The surface the binder covers on prolyl tripeptidyl peptidase, a Bacteroidota enzyme shown here as what may be a single domain, is a mostly greasy patch with a polar, partly acidic rim. Three helical stretches and the loops between them form it. The binder is a small helical protein whose last helix runs across the middle of the patch. Structures and outcomes alike are computed, not measured: each effect comes from comparing the interface scores that a structure prediction model gives two designs.

Target sequence: MAGEYLVGLRHSLSQANEIIRIDPQSGEMLDLSRENKEIYDQLSLGRVEERWVKTTDNKEMLVWVVYPPHFDSSKKYPALLYCQGGPQSPVSQFWSFRWNLQLMAANGYIVVAPNRRGLPGFGQEWLEQISGDYGGQNMKDYLSAIDALSAEPFVDRDRLGCVGASYGGFSVYWLAGNHEKRFKAFISHSGIFNLEQQYLETEEMWFADWDLGGPYWERDNKTAQLSYANSPHRFVDKWDTPILCIHGEKDYRILASQGMAAFNAAILRGIPAELLVFPDENHWISKPQNAILWQRRFFAWLDKYLK
Starting binder sequence: SDLDDLENLSGDEEDLEKVFEKIFPQIMKFLQQGDKKGAKKYLLKAIKKFKKNGLMTDKVNMFFLFMYMIIIQF

Folding the sequences together gives this model.
């Protein structure tokens, strides 16, 4: 299964890979169409490193590291922890793993993208361990990844950021109250702030019921109760770091009220925060002009606190 | 061509806005016609002009990478 799933991911990236394929060792493009290769050859891209990091429960976790173009190991760089969404779903094409990470790297950030617990392609045990364990080992996996990269002499530990969308946005909100002073800026897009609210209002109720382990009122349901105990809104008293909350107003998978509530919580805590709402977007960014606004606000926030 | 007007830019933030205002509408015109190949050719032409004129700063490189992402995704 793990080998077949990694082949399936490579085939999904092969739809993108008819356009772009990047060698993990060198960061060089492979197997491109002629038009894409001509463009790629003219641009400076970041090297992609395959790094294996030991987790807190002594497992090996694959972390993709993307370095800025013209990386110089004698310099110190800011770094971003990229929190993958899902929690078991593939990245959407608008948030393509390879392109979003390369764009972040092109803006001068070392990008740390862990294949934390629950991602597909690492066996069924790995995949299943996130179900009913929201806020559990997968969050420790995130921290193990950024800690491993922060130990490098070329990473500036005082200029770390944490970003993510969907489940990654939930992860950002959770980490905002549990990061133990690691990060200087957060960005959450379409994140879940309150899991009880999510259970009651998501258009995907069957998935929320399955993933959280059941309704929050089933007091004897230990799996469900563990999930709701890790709802990020419960840790707002520990929030201490600037955060940008981004949401589409037509997102019915995770309602915009989640991002609005997270923004209000930060403001009430006296934390620098911004709220960016797209009136005409859903769970994804589907319009090019909105993608431009998104990109400008995303990097403006990070540059303000990390550069 | 409209790309010739861009040869006098310095590549700073204001110049990036001018680059965007010139290039983005043309990319969008190609995409509205379903012509991704045309969009890619236009982008490549712009990239080559910037490189020839010594204007490929890190920020300009990031801008062109972003425009390429737009072409692929939309």
């Amino acid at each position: 299964m793990a080998g077949e799933y990694l082949v399936g991911l490579r085939h999904s990236l092969s739809q993108a890979n008819e356009i772009i394929r990047i060698d993990p060792q060198s960061g060089e493009m492979l197997d491109l169409s002629r038009e894409n290769k001509e463009i790629y050859d003219q641009l400076s891209l970041g090297r992609v490193e395959e790094r294996w990091v030991k987790t807190t429960d002594n497992k090996e976790m694959l972390v993709w590291v993307v370095y800025p173009p013209h990386f110089d190991s004698s310099k110190k760089y800011p770094a971003l922890l990229y929190c993958q969404g899902g929690p078991q779903s593939p990245v959407s094409q608008f948030w393509s793993f390879r392109w979003n990470l390369q764009l972040m790297a092109a803006n001068g950030y070392i990008v740390v993208a862990p294949n934390r617990r629950g991602l597909p392609g690492f066996g069924q045990e790995w995949l299943e361990q996130i179900s009913g364990d929201y806020g559990g080992q997968n969050m420790k996996d995130y921290l193990s990844a950024i800690d491993a990269l922060s130990a490098e002499p070329f990473v500036d530990r005082d200029r770390l950021g944490c970003v993510g969308a969907s489940y990654g946005g939930f992860s950002v909100y959770w980490l905002a109250g549990n990061h133990e002073k690691r990060f200087k800026a957060f960005i959450s897009h379409s994140g879940i702030f309150n899991l009880e609210q999510q259970y009651l209002e998501t258009e995907e109720m069957w998935f929320a019921d399955w993933d959280l382990g059941g309704p929050y009122w089933e007091r004897d349901n230990k799996t469900a109760q563990l999930s709701y105990a890790n709802s990020p809104h419960r840790f707002v008293d520990k929030w201490d770091t600037p955060i940008l909350c981004i949401h589409g107003e037509k997102d019915y998978r995770i309602l915009a009220s989640q991002g609005m509530a997270a923004f209000n919580a930060a403001i009430l805590r006296g934390i620098p925060a911004e709220l960016l709402v797209f009136p005409d977007e859903n769970h994804w960014i589907s319009k090019p002009q909105n993608a431009i606004l998104w990109q400008r606000r995303f990097f403006a926030w990070l540059d303000k606190y990390l550069k | 061509s409209d790309l010739d007007d861009l040869e006098n830019l310095s590549g700073d933030e204001e110049d990036l806005e001018k680059v965007f205002e010139k290039i983005f509408p043309q990319i969008m015109k190609f995409l509205q016609q379903g012509d991704k190949k045309g969009a890619k050719k236009y982008l490549l032409k712009a990239i080559k002009k910037f490189k020839k004129n010594g204007l490929m700063t890190d920020k300009v490189n990031m801008f062109f990478l972003f425009m390429y992402m737009i072409i692929i995704q939309f």

On the target, E35, N36, E38, I39, Y40 and Q42 line one side of the site, with L43, S44 and L45 in the loop that follows. L103, A106 and N107 sit in the middle, and P288, A291, I292, Q295 and F299 form the far side. W95, S96 and F97 belong to a loop near the binder's C-terminus. In the starting design, binder helix 3 meets the first side through K40, L44, I47 and K51, while helix 4 crosses the patch with N61, M62, L65, F66 and Y68. F74, at the chain end, reaches S286, K287, P288 and A291. This design is the first incumbent.

The first mutant carries M to F at position 62 and M to F at position 69, both in binder helix 4. M62 rests against the target's A106 and N107, while M69 has only a marginal contact with N100. The pair is expected to be a stronger binder and becomes the incumbent. F62 keeps its neighbors and adds L103 and F299; F69 now meets N100, Q102 and L103. Larger, aromatic side chains probably cover more of this nonpolar surface, though the two mutations are not separated.

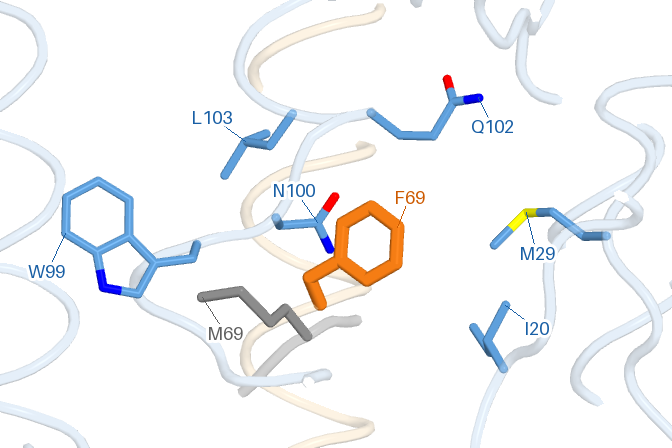
M to F at position 69, with the old side chain in gray, the new one in orange and target residues including N100, Q102 and L103 in blue. These views use one predicted model apiece and draw its polar contacts as dashes; only those that persist from model to model count as bonds in the text.

Next come E to D at position 21 in helix 2 and I to L at position 72 near the end of helix 4. E21 has no steady target contact, and I72 only grazes E18 and N36. The score is essentially unchanged, so the incumbent stays. D21 still touches nothing, while L72 settles against the target's I20. Both swaps preserve the character of the side chain, charge in one case and greasiness in the other, which may be why so little happens.

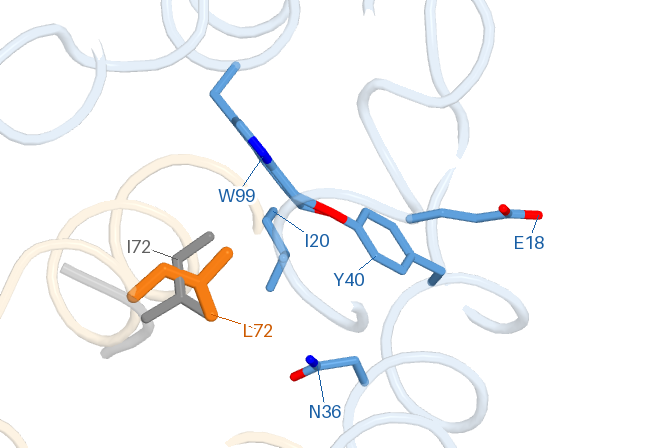
I to L at position 72, near target residues E18, I20 and N36.

This mutant combines K to R at position 51, N to I at position 61 and Q to E at position 73. In the incumbent, K51 hydrogen-bonds to Q42, both side chain and backbone; N61 hydrogen-bonds to the backbone of S44; Q73 lies on S96 and F97 and bonds to the backbone of F97. The mutant is predicted to bind more weakly and is dropped. R51 keeps the Q42 bonds and adds one to S44, and E73 still meets F97. I61 touches S44 and P69 but cannot replace the lost side-chain hydrogen bond, a plausible cost that the combination leaves unproven.

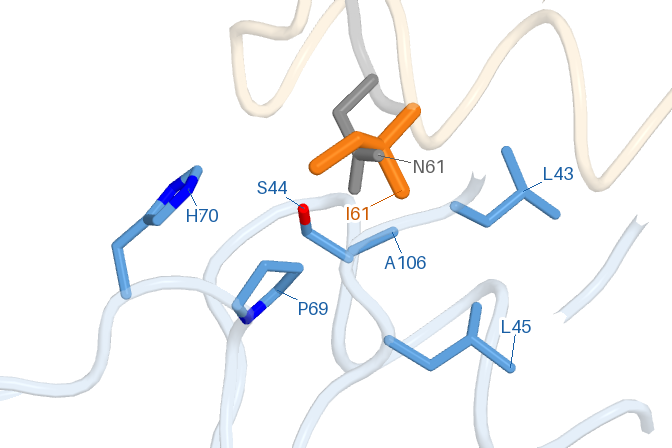
N to I at position 61, beside target residues S44, L45 and P69.

Three helix 4 positions change together: F to L at 62, Y to K at 68 and F to Y at 69. F62 covers L103, A106, N107 and F299; Y68 hydrogen-bonds to N36 and lies on N36 and I39; F69 meets N100, Q102 and L103. This mutant is far inferior by the score, and the incumbent stands. Yet L62 loses only F299, K68 gains a salt bridge with E18, and Y69 keeps all its neighbors. The contacts do not account for so large a drop.

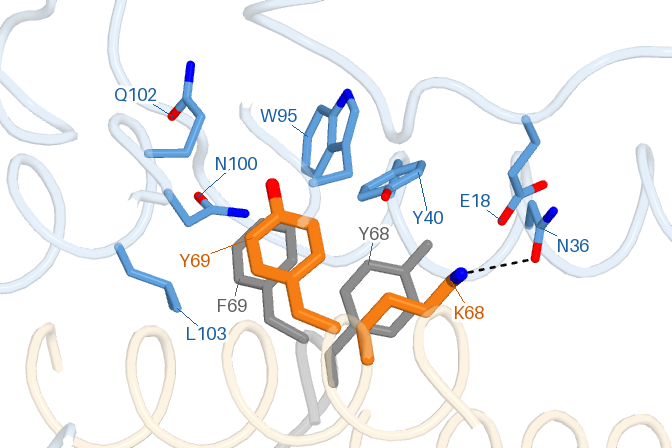
F to Y at position 69 and Y to K at position 68, with target residues E18, N36, Y40 and L103.

Here K to R at position 37 and L to V at position 44, both in helix 3, join F to K at position 62. K37 lies along E35, L44 sits on E38 and I39, and F62 is in its pocket of L103, A106, N107 and F299. The predicted effect is negative, and the mutant is not kept. R37 loses its steady contact, V44 keeps both of its own, and K62 bonds to N107 but leaves L103 and F299. A charged side chain probably suits those two nonpolar residues poorly.

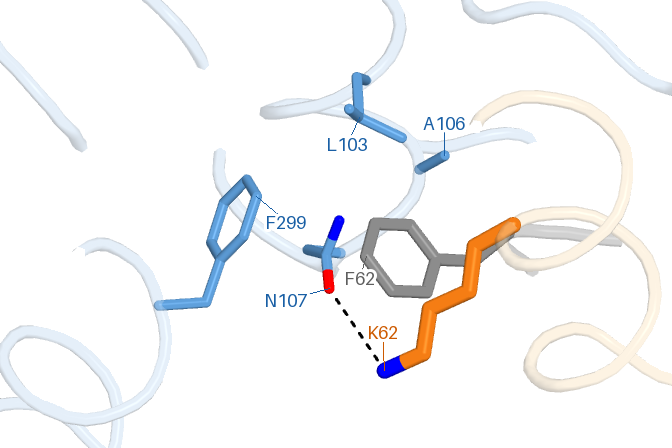
F to K at position 62, facing target residues L103, A106, N107 and F299.

The following mutant has L to W at position 65 and F to L at position 66. L65 is set among L43, L45 and L103, and F66 among L103, I292 and Q295. The score barely moves, and the incumbent remains. W65 gives up L103 but reaches Y40 and hydrogen-bonds to the backbone of S44, while L66 holds all three of its neighbors. Both replacements are still largely nonpolar, which probably lets them share the same surface.

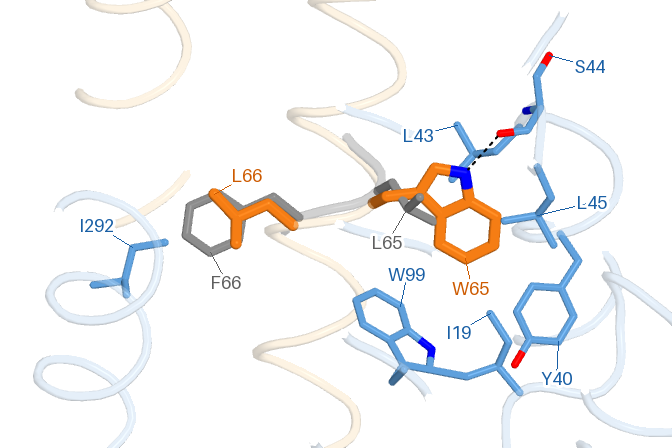
L to W at position 65 and F to L at position 66, near target residues Y40, L43, S44 and I292.

Now K to Y at position 37 is paired with Y to I at position 68. K37 touches E35; Y68 has its hydrogen bond to N36 and its contacts with N36 and I39. The two designs come out level, so nothing is carried forward. Y37 still meets E35, and I68 leaves N36 to rest on I39 and Y40. The N36 bond therefore looks dispensable, perhaps because a greasy side chain suits I39 well enough.

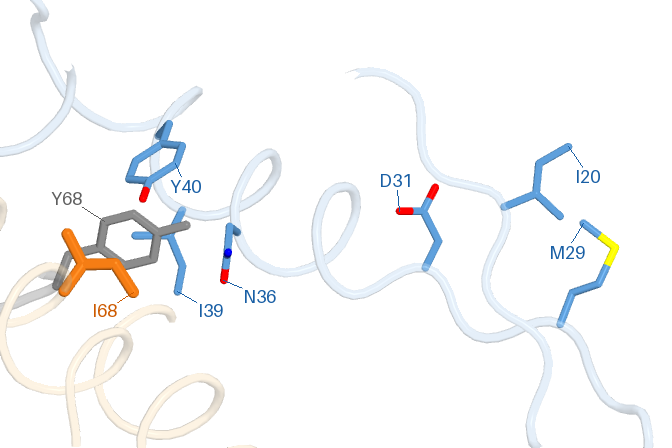
Y to I at position 68, with target residues N36, I39 and Y40.

N to D at position 61 and F to L at position 74 come next. N61 bonds to the backbone of S44, and F74 covers F97, S286, K287, P288 and A291. The mutant is expected to be a much weaker binder, and the incumbent stays. D61 retains the backbone bond and adds one to the S44 side chain, whereas L74 keeps only F97 and P288. The missing aromatic ring at position 74 may matter, although the new charge at 61 cannot be excluded.

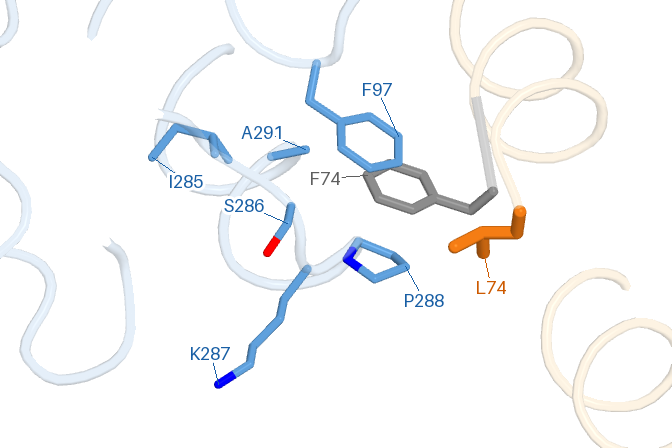
F to L at position 74, among target residues F97, S286, K287, P288 and A291.

Another mutant has D to E at position 15 and F to L at position 20, both in helix 2, plus Q to E at position 73. D15 and F20 have no steady target contact in the incumbent; Q73 meets S96 and F97 and bonds to the F97 backbone. There is no real change in score, and the incumbent is retained. E15 and L20 remain clear of the target, and E73 keeps S96 and F97 without the hydrogen bond. That bond seems to contribute little.

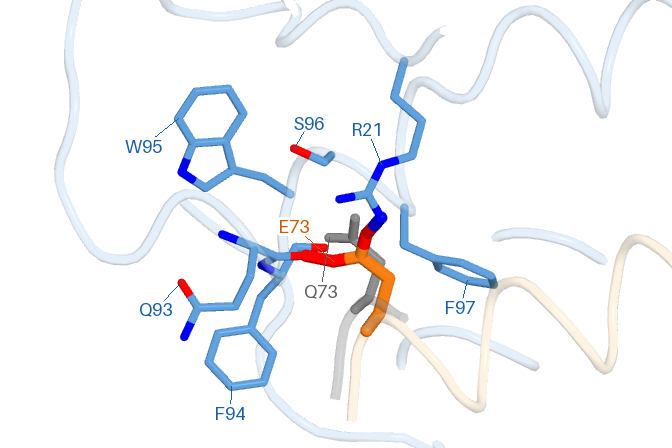
Q to E at position 73, near target residues W95, S96 and F97.

K to R at position 51 returns, this time with D to T at position 58 and F to Y at position 66. K51 bonds to the side chain and backbone of Q42, D58 hydrogen-bonds to H70, and F66 sits on L103, I292 and Q295. The mutant is inferior by the score and is set aside. R51 loses the backbone bond and T58 the one to H70, but Y66 keeps its contacts, adds F97 and bonds to the backbone of I292. Fewer polar bonds at 51 and 58 may contribute; the H70 bond alone is a doubtful culprit, since the I68 mutant also lost it and scored level.

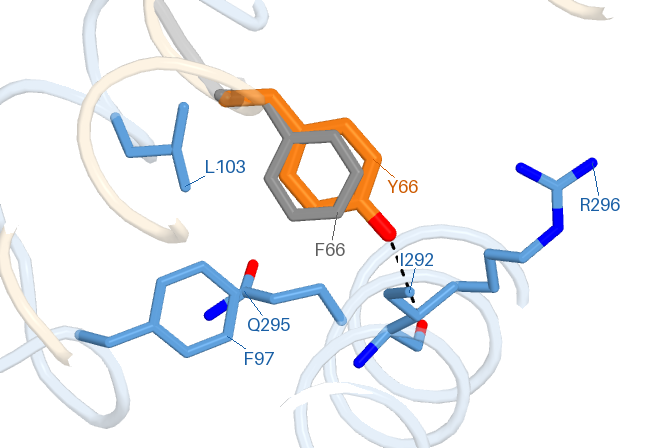
F to Y at position 66, with target residues F97, L103, I292 and Q295.

Next, I to R at position 47 in helix 3 is combined with F to A at position 64 and L to V at position 65. I47 rests on Q42 and L43, F64 only brushes L43, and L65 lies among L43, L45 and L103. The predicted effect is strongly negative, and the incumbent holds. The binder shifts on the target: R47 bonds to Q42 but leaves L43, A64 touches nothing, V65 moves toward I39, Y40 and W95, and K40 loses N36 and I39. Charge at 47 and smaller side chains at 64 and 65 probably weaken the greasy contact around L43.

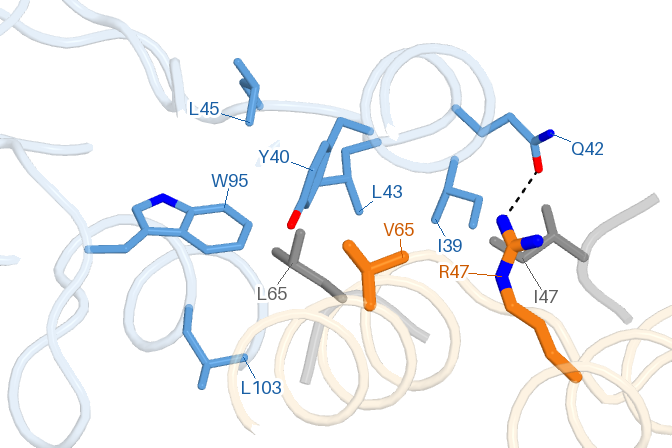
L to V at position 65 and I to R at position 47, around target residues Y40, Q42, L43 and L45.

The mutations now are D to L at position 58, N to G at position 61 and F to K at position 69. They replace the H70 bond, the S44 backbone bond and the aromatic contact with N100, Q102 and L103. By the score this mutant is far inferior, and it is rejected. The model does not settle on a dependable placement, so no new contacts can be read. Putting a charge where F69 met L103 is one plausible cause among the three changes.

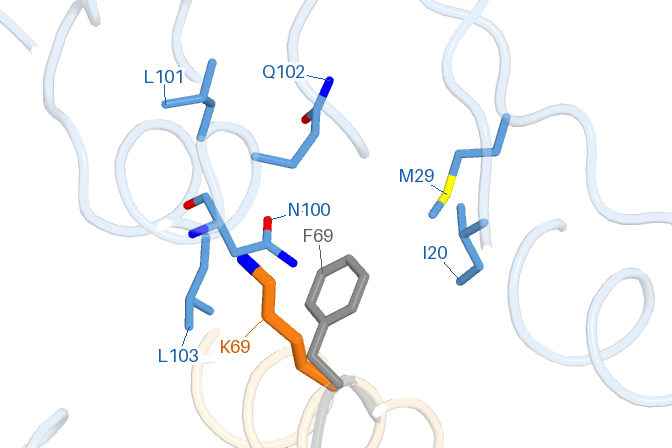
F to K at position 69, laid onto the earlier design's pose beside target residues N100, Q102 and L103.

F to L at position 62, F to Q at position 66 and Q to G at position 73 form the next mutant. F62 has L103, A106, N107 and F299; F66 has L103, I292 and Q295; Q73 has S96 and F97. It scores about even with the incumbent, which stays. L62 keeps A106 and N107, Q66 makes only glancing contacts, and G73 makes none. In helix 2, E17 gains a salt bridge with R296, F20 reaches I292 and F24 reaches P288, which may offset the losses.

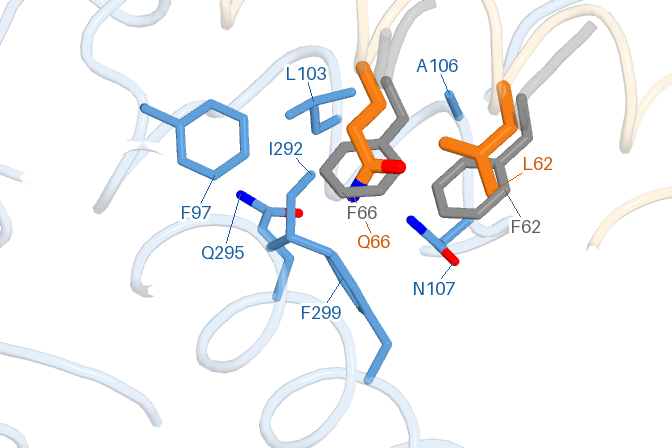
F to L at position 62 and F to Q at position 66, near target residues L103, N107, I292 and F299.

In this mutant F to L at position 64 accompanies Y to H at position 68 and Q to F at position 73. F64 grazes L43, Y68 bonds to N36 and touches I39, and Q73 lies on S96 and F97 with its backbone-directed bond. The outcome is a tie, and the incumbent is unchanged. L64 meets L43 more firmly, H68 keeps the N36 bond and adds Y40, and F73 adds W95. Contacts are largely kept or exchanged, consistent with the flat result.

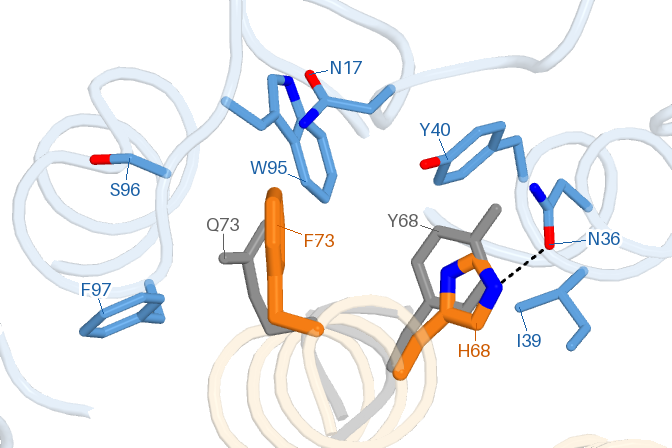
Y to H at position 68 and Q to F at position 73, with target residues N36, Y40, W95 and F97.

L to H at position 44 comes with F to L at positions 62 and 69. L44 sits on E38 and I39; F62 covers L103, A106, N107 and F299; F69 covers N100, Q102 and L103. The mutant is predicted to bind far more weakly, so the incumbent survives. H44 loses I39, L62 loses F299, and L69 trades Q102 for W95 and F97. A polar ring at 44 probably serves I39 less well than leucine, but the leucine at 69 may also be costly.

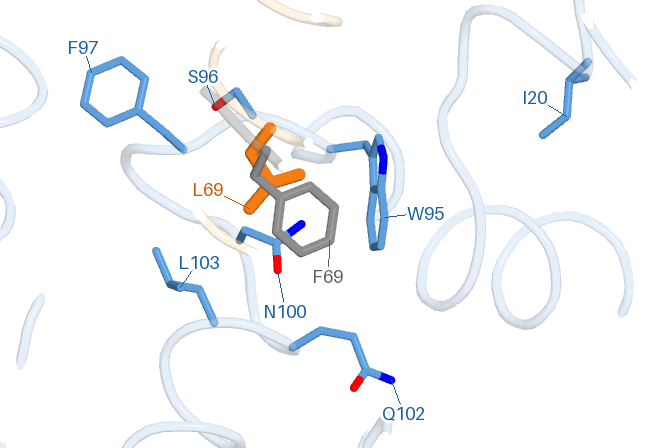
F to L at position 69, near target residues W95, F97, N100 and L103.

Two aromatic swaps follow, F to Y at position 62 and F to W at position 74. F62 lies against L103, A106, N107 and F299, and F74 against F97, S286, K287, P288 and A291. The score is practically the same, and the incumbent is kept. Y62 holds every neighbor and hydrogen-bonds to Q295, while W74 retains only P288. Keeping an aromatic ring at both positions may explain the tolerance.

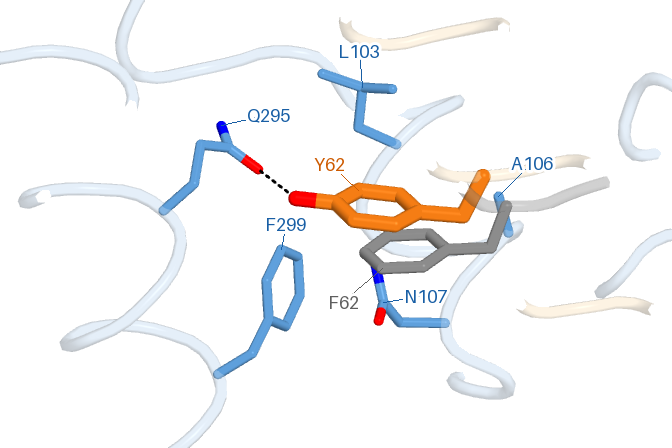
F to Y at position 62, with target residues L103, N107, Q295 and F299.

The next mutant carries Y to F at position 68, I to L at position 72 and Q to E at position 73. Y68 bonds to N36 and touches I39, I72 barely reaches E18 and N36, and Q73 rests on S96 and F97 with a bond to the F97 backbone. This one is superior by the score and replaces the incumbent. F68 gives up its hydrogen bond but covers N36, I39 and Y40; L72 meets A16; E73 keeps S96 and F97. A nonpolar aromatic ring probably suits I39 and Y40, though the gain belongs to the trio.

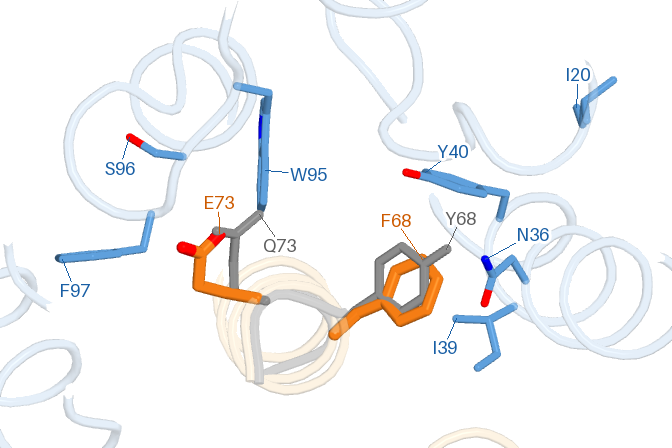
Y to F at position 68 and Q to E at position 73, near target residues N36, I39, Y40, S96 and F97.

That mutant is the best design overall, and it is predicted to bind more tightly than the starting one. It differs at positions 62, 68, 69, 72 and 73.

Final binder sequence: SDLDDLENLSGDEEDLEKVFEKIFPQIMKFLQQGDKKGAKKYLLKAIKKFKKNGLMTDKVNFFFLFMFFIILEF

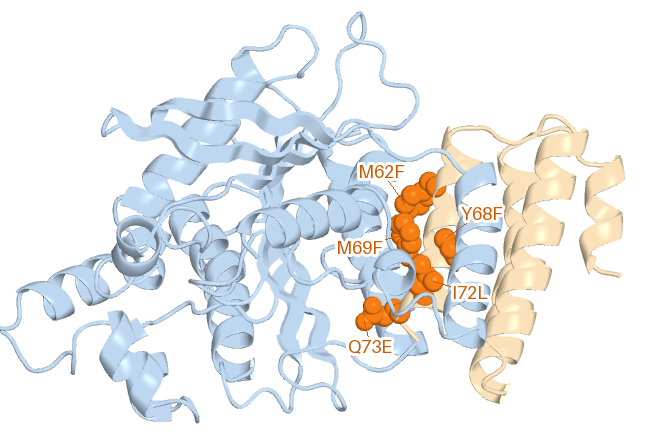
The whole final complex, target in pale blue and binder in pale orange, with the side chains that differ from the start shown as orange spheres.

What the predictions favor for this target is a greasy, largely aromatic helix 4 framed by a few polar contacts. Position 69 sits at its center, against N100, Q102 and L103: phenylalanine is in both improved designs, while the mutants with tyrosine, lysine or leucine there all fall far behind, always with other changes present. At 62, phenylalanine against L103, A106, N107 and F299 is favored. Tyrosine scores level and leucine gives mixed results, but lysine comes with a loss. Position 68 favors phenylalanine over I39 and Y40, and the hydrogen bond to N36 appears optional.

Around that core, 44 and 47 look best as the original leucine and isoleucine, against I39 and L43; polar or charged replacements there accompany large losses. Position 65 accepts tryptophan, whereas valine appears only in a poor combination. Position 66 is more forgiving than its contacts suggest, since leucine and even glutamine score level in company. At 74 an aromatic ring near P288 is the safer choice.

Among the polar positions, N61 is worth keeping for its bond to the S44 backbone, since isoleucine, aspartate and glycine all come with losses, and K51 is worth keeping for Q42, since both arginine mutants score worse. None of these was tested alone. The D58 bond to H70 can vanish without a penalty, and 73 tolerates very different side chains. The main things to avoid are charge against L43, L103 or F299, and trusting an added hydrogen bond or salt bridge to make up for a poorer greasy fit.